Side-chain replacements in a minibinder against a bacterial DUF7716 domain-containing protein

Target sequence: MEEPELRKKYTLPEIIEIAIENKGNFNDVCLYTKNYTTFATVELVCYLDHYPKIKDDDTEVYPGFVVENSLELFFYGQQFEDVIASIENQNKEASIDDYIKALNFYFENDAFIIKNLR

Starting minibinder, 63 residues: STITAYRIRRADAPPKPPPPPKDEPGLYIVEFEDEDGKTFVLEIDGSYREIREAIFEAIKELQ

This is the structural model for those sequences.
Amino acid sequence: MEEPELRKKYTLPEIIEIAIENKGNFNDVCLYTKNYTTFATVELVCYLDHYPKIKDDDTEVYPGFVVENSLELFFYGQQFEDVIASIENQNKEASIDDYIKALNFYFENDAFIIKNLR
Amino acid sequence: STITAYRIRRADAPPKPPPPPKDEPGLYIVEFEDEDGKTFVLEIDGSYREIREAIFEAIKELQ
Repeated sequence: MEEPELRKKYTLPEIIEIAIENKGNFNDVCLYTKNYTTFATVELVCYLDHYPKIKDDDTEVYPGFVVENSLELFFYGQQFEDVIASIENQNKEASIDDYIKALNFYFENDAFIIKNLR
Repeated sequence: STITAYRIRRADAPPKPPPPPKDEPGLYIVEFEDEDGKTFVLEIDGSYREIREAIFEAIKELQ
């Protein structure tokens, strides 16, 4: 069983494969990235770390690693898993590119894509 | 028309909430979107997981 590690460097395909194999392991983590500028690709580097903490004045405090490395929140782990599950349900043989397209669609539209992904 | 996207949200949710808890019962809004951007809205009472699974089954019938 491949378990995702906090603060480890992953490519987006690697983290997608982990999510397919390890359902539920992303409930308490977020995906963070350094180089997201327009859309995600197979080369996007992701890190996992904890959710930000919300202080009494609604200030968000990100994990030290995230701040120190100037990372940005890419996905909440639950949202990421929901996108993966939706595509897997539509096509058990979906390619990594299909999952990446769906992640970009969700990021841009707050919606889950439906289409013939083959 | 062909349905090309969907969204699920709680009917009573405030804007931009924290990540939702898993499988919480309540009233949900499900929006489907077609290829022209037209939306179709349903109100469904249930848990998040039950509603998602129903959508998963419905999508399989479209394919």

The target site comprised a helical surface including Asp82, Ala85, Ser86, Asn89 and Gln90, a loop from Asp110 to Ile114, and a patch around Tyr51 and Tyr76. The binder met these with its first helix, its first strand and a proline-rich loop, respectively. All structures and binding outcomes were computed predictions, not measurements. Each variant carried one replacement in the binder and was compared with the baseline, the best design up to that point.

(1) Binder glutamine 63 was changed to tyrosine. This terminal residue had only grazed target Gln90 and Lys115. With tyrosine in place, predicted binding was about the same. The ring lay against target Ile114, Lys115 and Asn116, but added packing at the chain end apparently counted for little.

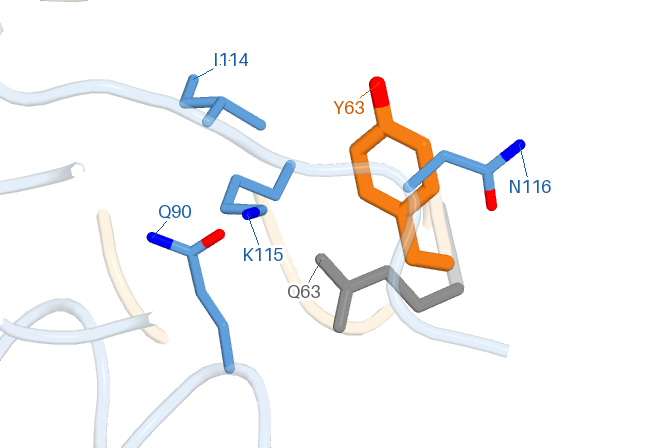
Glutamine 63 to tyrosine near target Gln90, Ile114, Lys115 and Asn116, with the old side chain gray, the new one orange and target residues blue. Dashes in these pictures mark polar contacts in a single prediction; a bond that most other predictions lack is treated as absent in the text.

(2) Binder tyrosine 6 was changed to arginine. The tyrosine had hydrogen-bonded to target Ser86, paired backbones with Phe112, and packed against Phe112 and Ile114. The replacement greatly weakened predicted binding. No reliable pose emerged; a flexible, charged side chain was probably a poor substitute for a ring on this hydrophobic patch.

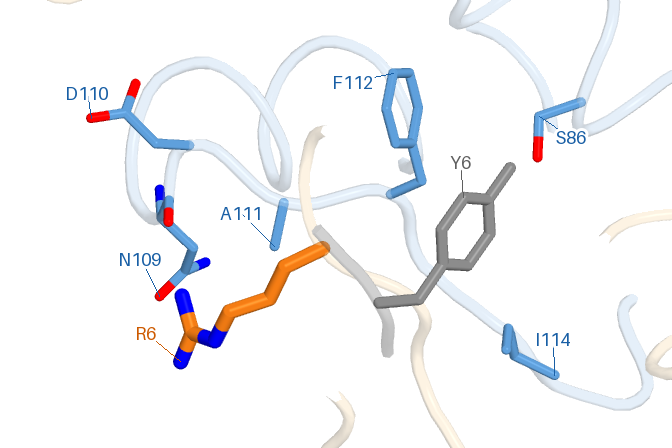
Tyrosine 6 to arginine, laid onto the earlier design's pose, near target Ser86, Phe112 and Ile114.

(3) Binder arginine 7 was changed to lysine. The arginine had hydrogen-bonded to the backbone of target Asn109 and Asp110 and rested on Asp110 and Ala111. Once lysine was substituted, the binder was predicted to bind more loosely. Its placement became uncertain, suggesting that positive charge alone could not replace the guanidinium group's several hydrogen-bond donors.

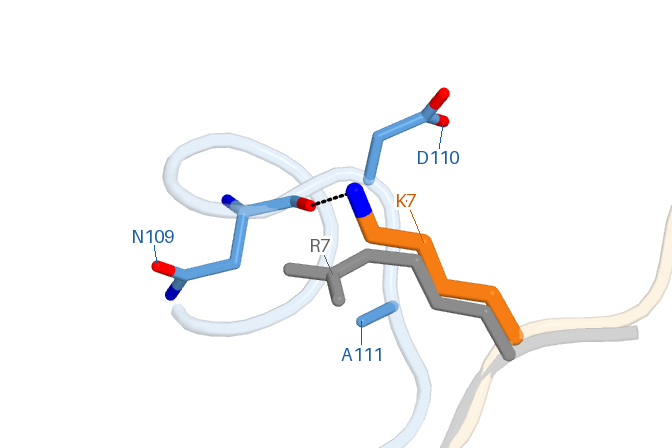
Arginine 7 to lysine near target Asn109, Asp110 and Ala111.

(4) Binder glutamine 63, in marginal contact with target Gln90 and Lys115, was changed to histidine. This was a roughly neutral change for predicted binding. Histidine formed a hydrogen bond to the target Lys115 backbone, again without evident benefit, perhaps because chain ends are mobile.

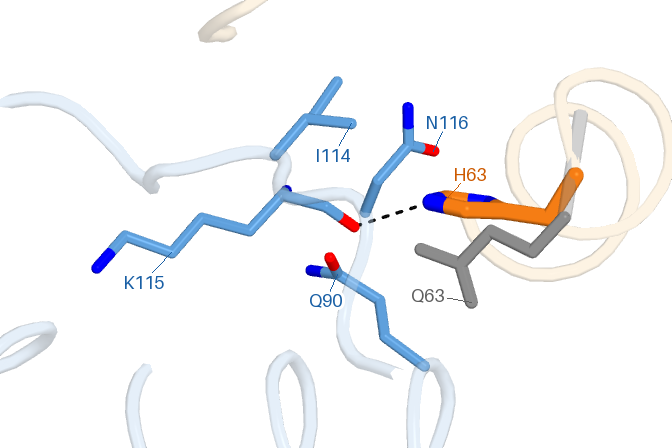
Glutamine 63 to histidine near target Gln90, Ile114, Lys115 and Asn116.

(5) Binder phenylalanine 56 was changed to tyrosine. This helix residue had packed against target Ala85, Ser86 and Asn89, with a backbone hydrogen bond to Asn89. The replacement was a loss for predicted binding. The complex could not be modelled with confidence; the added hydroxyl may have fitted poorly against the target helix.

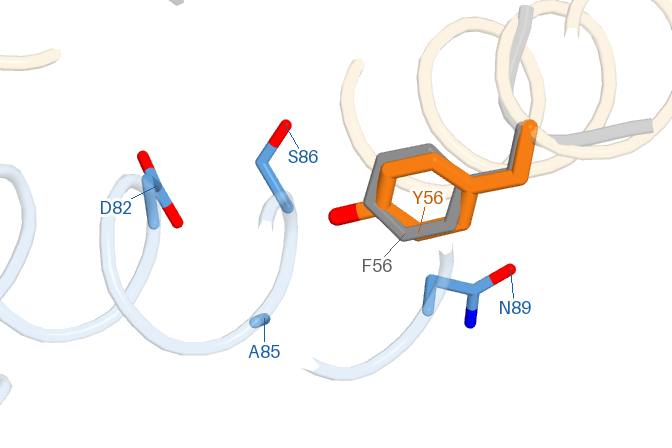
Phenylalanine 56 to tyrosine near target Asp82, Ala85, Ser86 and Asn89.

(6) Binder threonine 4, whose backbone hydrogen-bonded to that of target Ile114, was changed to valine. With valine in place, the binder was predicted to bind better, and this variant became the baseline. The backbone bond persisted and no contact was added. Valine may have suited the strand and the nearby isoleucine by keeping threonine's branched shape without its hydroxyl.

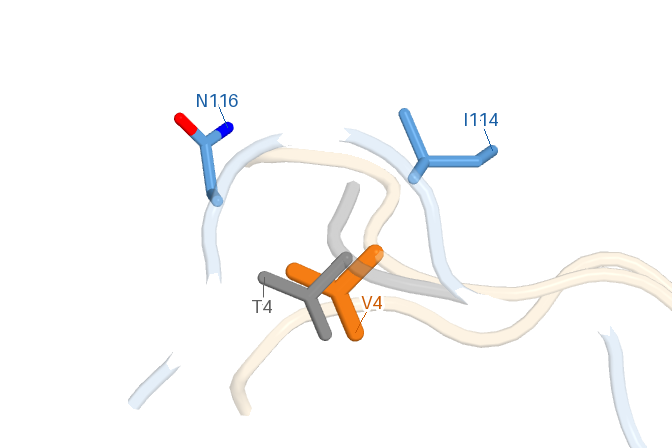
Threonine 4 to valine near target Ile114 and Asn116.

(7) Binder phenylalanine 56, seated on target Ala85, Ser86 and Asn89, was changed to leucine. This sharply weakened predicted binding. No dependable pose was found, suggesting that hydrophobicity alone did not reproduce the fit of the flat ring.

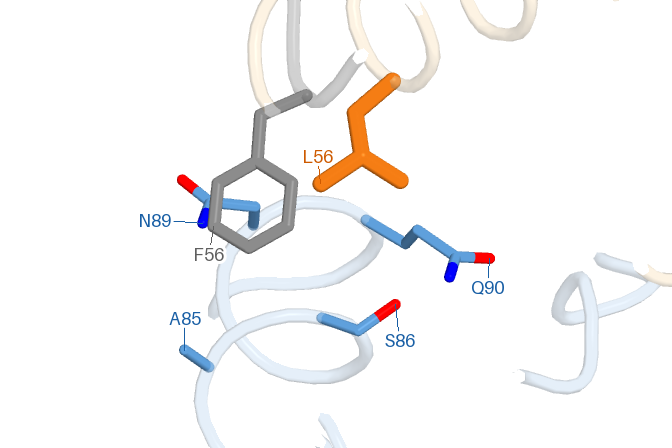
Phenylalanine 56 to leucine near target Ala85, Ser86, Asn89 and Gln90.

(8) Binder phenylalanine 56, on the same three target residues, was changed to histidine. Once this replacement was made, the binder was expected to bind far more loosely. The pose was again unresolved. A smaller, more polar ring apparently could not stand in for the phenyl group.

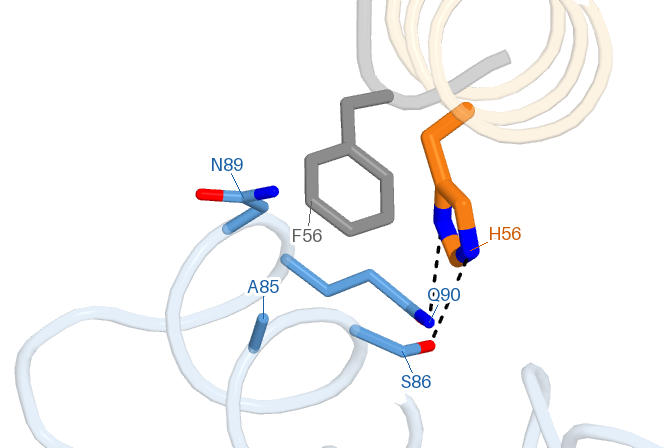
Phenylalanine 56 to histidine near target Ala85, Ser86, Asn89 and Gln90.

(9) Binder arginine 7, which engaged target Asn109, Asp110 and Ala111, was changed to phenylalanine. This was a major setback for predicted binding. The binder had no trustworthy placement. Phenylalanine has neither side-chain donors nor charge, which may explain why it fared worse than lysine.

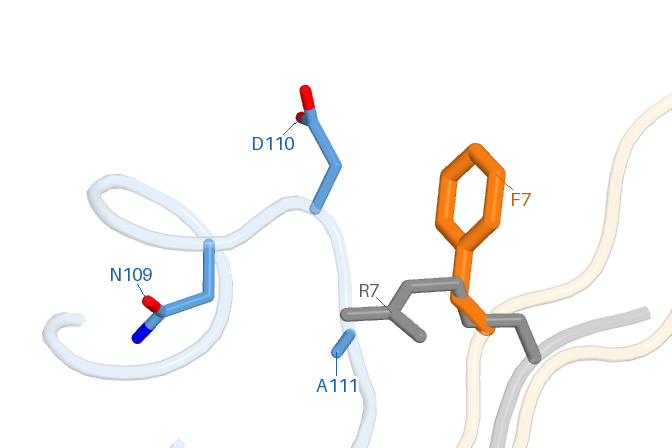
Arginine 7 to phenylalanine near target Asn109, Asp110 and Ala111.

(10) Binder arginine 52, a helix residue salt-bridged to target Asp82, was changed to serine. The replacement was a large loss for predicted binding. No convincing complex was obtained, probably because serine lacked both the reach and the charge to pair with the aspartate.

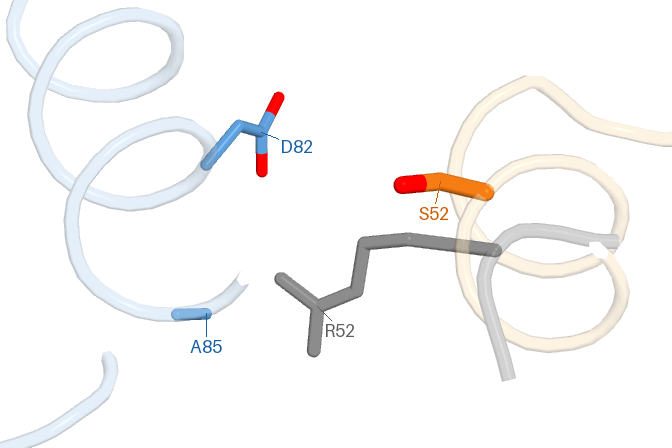
Arginine 52 to serine near target Asp82 and Ala85.

(11) Binder lysine 16, a loop residue salt-bridged to target Asp110, was changed to arginine. With arginine in place, predicted binding improved, and the replacement joined Val4 in the baseline. Arginine made the same salt bridge, so the contacts did not explain the gain.

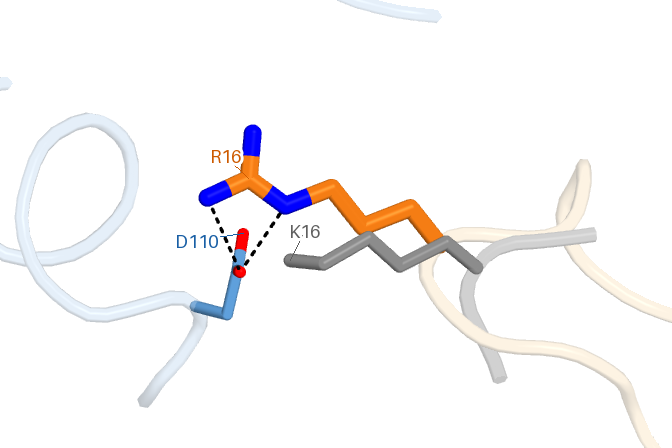
Lysine 16 to arginine near target Asp110.

(12) Binder proline 18, which packed against target Tyr76 from the loop, was changed to isoleucine. This strengthened predicted binding and was carried forward. Isoleucine reached both Tyr51 and Tyr76 of the target. Broader hydrophobic contact with these rings probably outweighed a hydrogen bond lost between binder Gln63 and target Gln90.

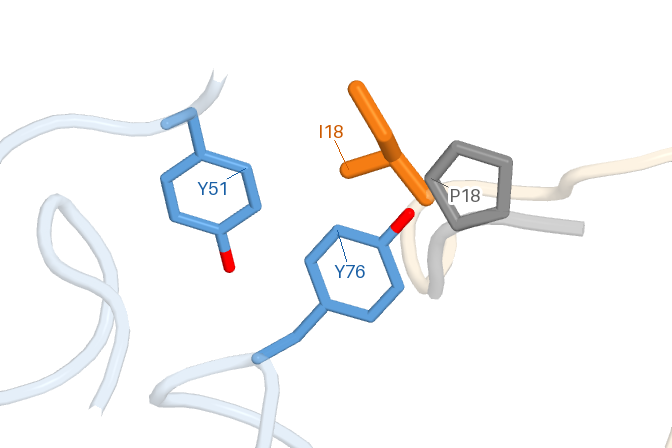
Proline 18 to isoleucine near target Tyr51 and Tyr76.

(13) Binder phenylalanine 56, packed on target Ala85, Ser86 and Asn89, was changed to serine. Once serine was substituted, the modelled binding was looser. Serine hydrogen-bonded to Asn89 but lost the packing. Binder Arg52 gained contact with target Phe112, while binder Tyr6 and Arg7 lost their hydrogen bonds to target Ser86 and Asp110, respectively. The ring may therefore have helped seat the strand as well. Why serine cost less than leucine or histidine was unclear.

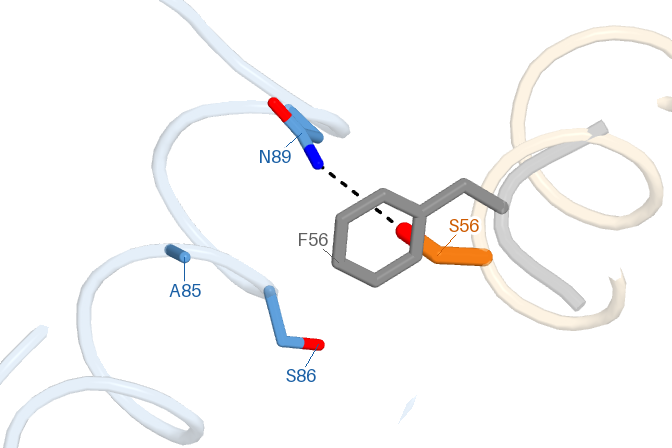
Phenylalanine 56 to serine near target Ala85, Ser86 and Asn89.

(14) Binder tyrosine 48, which hydrogen-bonded to and packed against target Asp82, was changed to glutamine. Introduced into the binder helix, this was a setback for predicted binding. Glutamine only brushed target Gln78 and Asp82, and the pose shifted. Binder Ile18 left target Tyr51 and Tyr76, which met binder Pro19 and Pro20 instead. The tyrosine's reach and rigidity had probably helped orient the binder.

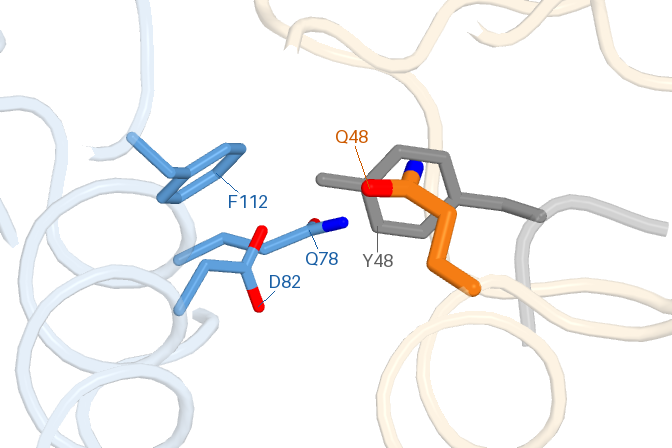
Tyrosine 48 to glutamine near target Gln78, Asp82 and Phe112.

(15) Binder arginine 52, the salt-bridge partner of target Asp82, was changed to tyrosine. This was a loss for predicted binding. Tyrosine hydrogen-bonded to the Asp82 backbone and packed on target Ser86. Packing rearranged elsewhere, and binder Arg7 lost its bond to the target Asp110 backbone. The new contacts may have made tyrosine less costly than serine, but apparently could not replace the charge pair.

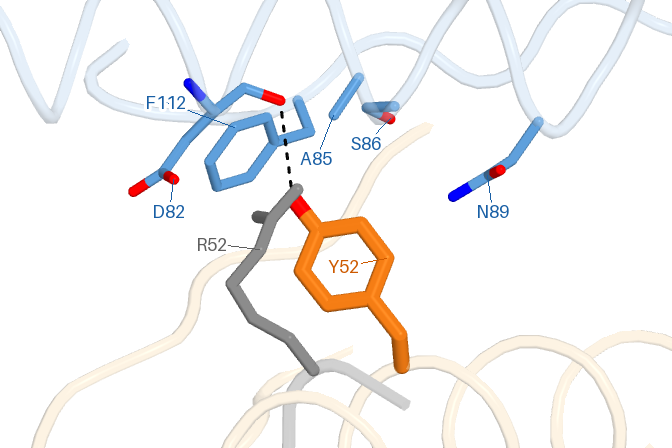
Arginine 52 to tyrosine near target Asp82, Ala85, Ser86, Asn89 and Phe112.

(16) Binder lysine 60, which lightly touched target Asn89 from the helix, was changed to isoleucine. With isoleucine in place, the binder was predicted to bind worse. Contact with Asn89 stayed marginal, and binder Pro19 lost its packing on target Gln78. The contacts offered no clear cause, although β-branched residues generally suit helices less well than lysine.

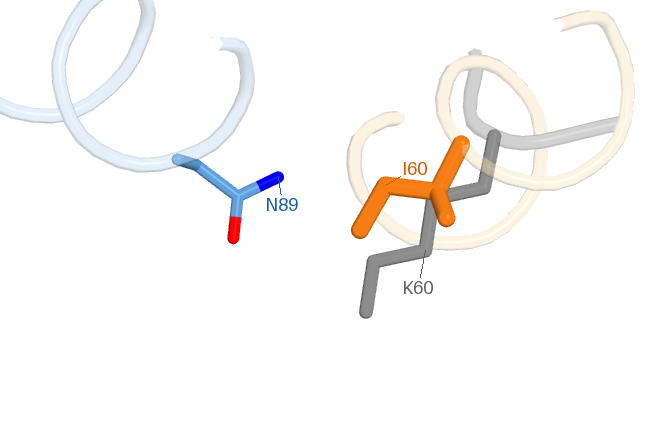
Lysine 60 to isoleucine near target Asn89.

(17) Binder arginine 16, which in this baseline only skimmed target Tyr76, was changed to leucine. This left predicted binding essentially unchanged, and arginine was kept. Leucine made no persistent target contact, while binder Gln63 regained its hydrogen bond to target Gln90. Positive charge at position 16 thus appeared dispensable in this setting.

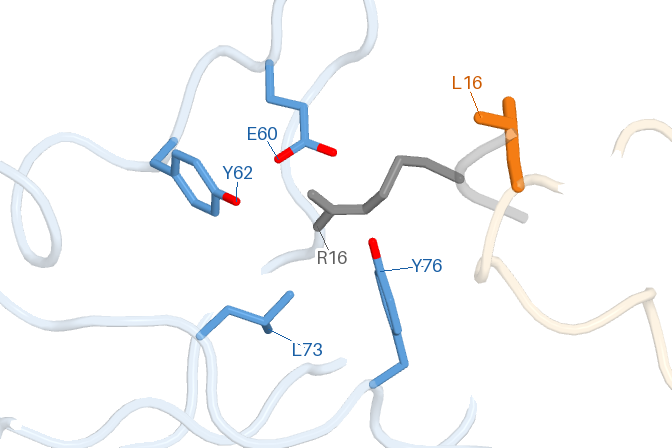
Arginine 16 to leucine with target Glu60, Tyr62, Leu73 and Tyr76.

(18) Binder proline 17, a loop residue in faint contact with target Tyr76, was changed to alanine. Once alanine was substituted, the binder was predicted to bind more tightly, and the replacement was retained. Alanine touched Tyr76 just as faintly, but binder Lys60 now packed against target Asn89. The benefit was probably indirect, perhaps arising from a less constrained loop.

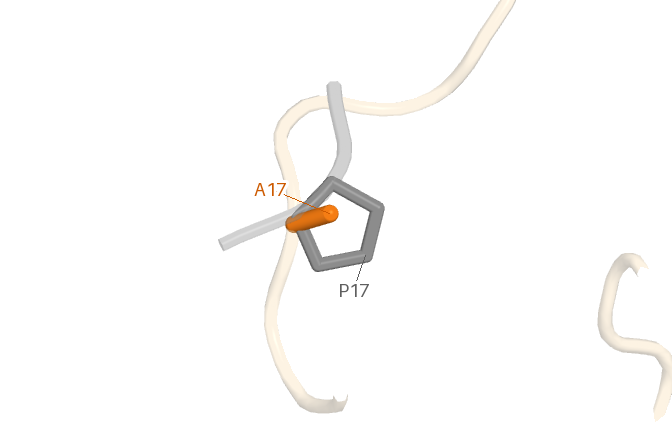
Proline 17 to alanine, with no target residue close enough to be drawn.

The best design combined threonine 4 to valine, lysine 16 to arginine, proline 17 to alanine and proline 18 to isoleucine. It had a confidently modelled interface and was predicted to bind far better than the starting design.

Final sequence: STIVAYRIRRADAPPRAIPPPKDEPGLYIVEFEDEDGKTFVLEIDGSYREIREAIFEAIKELQ

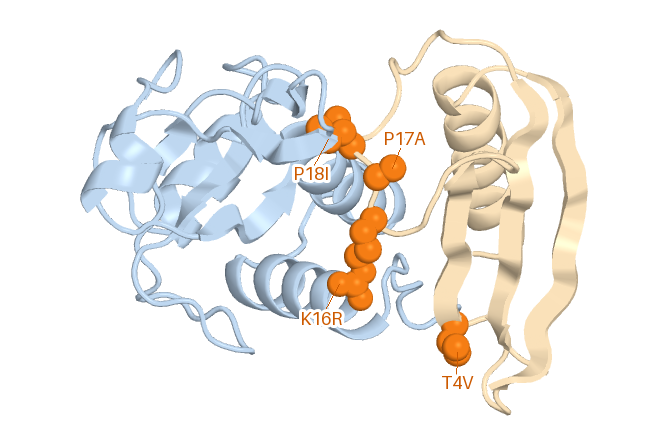
The final complex, with the target pale blue, the binder pale orange and side chains that differ from the start as orange spheres.

The predictions favored a binder strand paired with the backbone of target Phe112 and Ile114. On that strand they favored valine over threonine at position 4, tyrosine at 6 to cover the hydrophobic patch and bond to target Ser86, and arginine at 7 for the target Asn109 and Asp110 backbone. On the binder helix, they favored Tyr48 and Arg52 engaging target Asp82, and Phe56 against target Ala85, Ser86 and Asn89. In the binder loop, a branched hydrophobic residue at 18 suited target Tyr51 and Tyr76, and alanine was preferred to proline at 17. Binder position 63 tolerated both alternatives tried, and position 16 accepted leucine about as well as arginine. The predictions argued against isoleucine at binder position 60 and against every replacement tried at 6, 7, 48, 52 and 56, including ones as conservative as arginine to lysine and phenylalanine to tyrosine.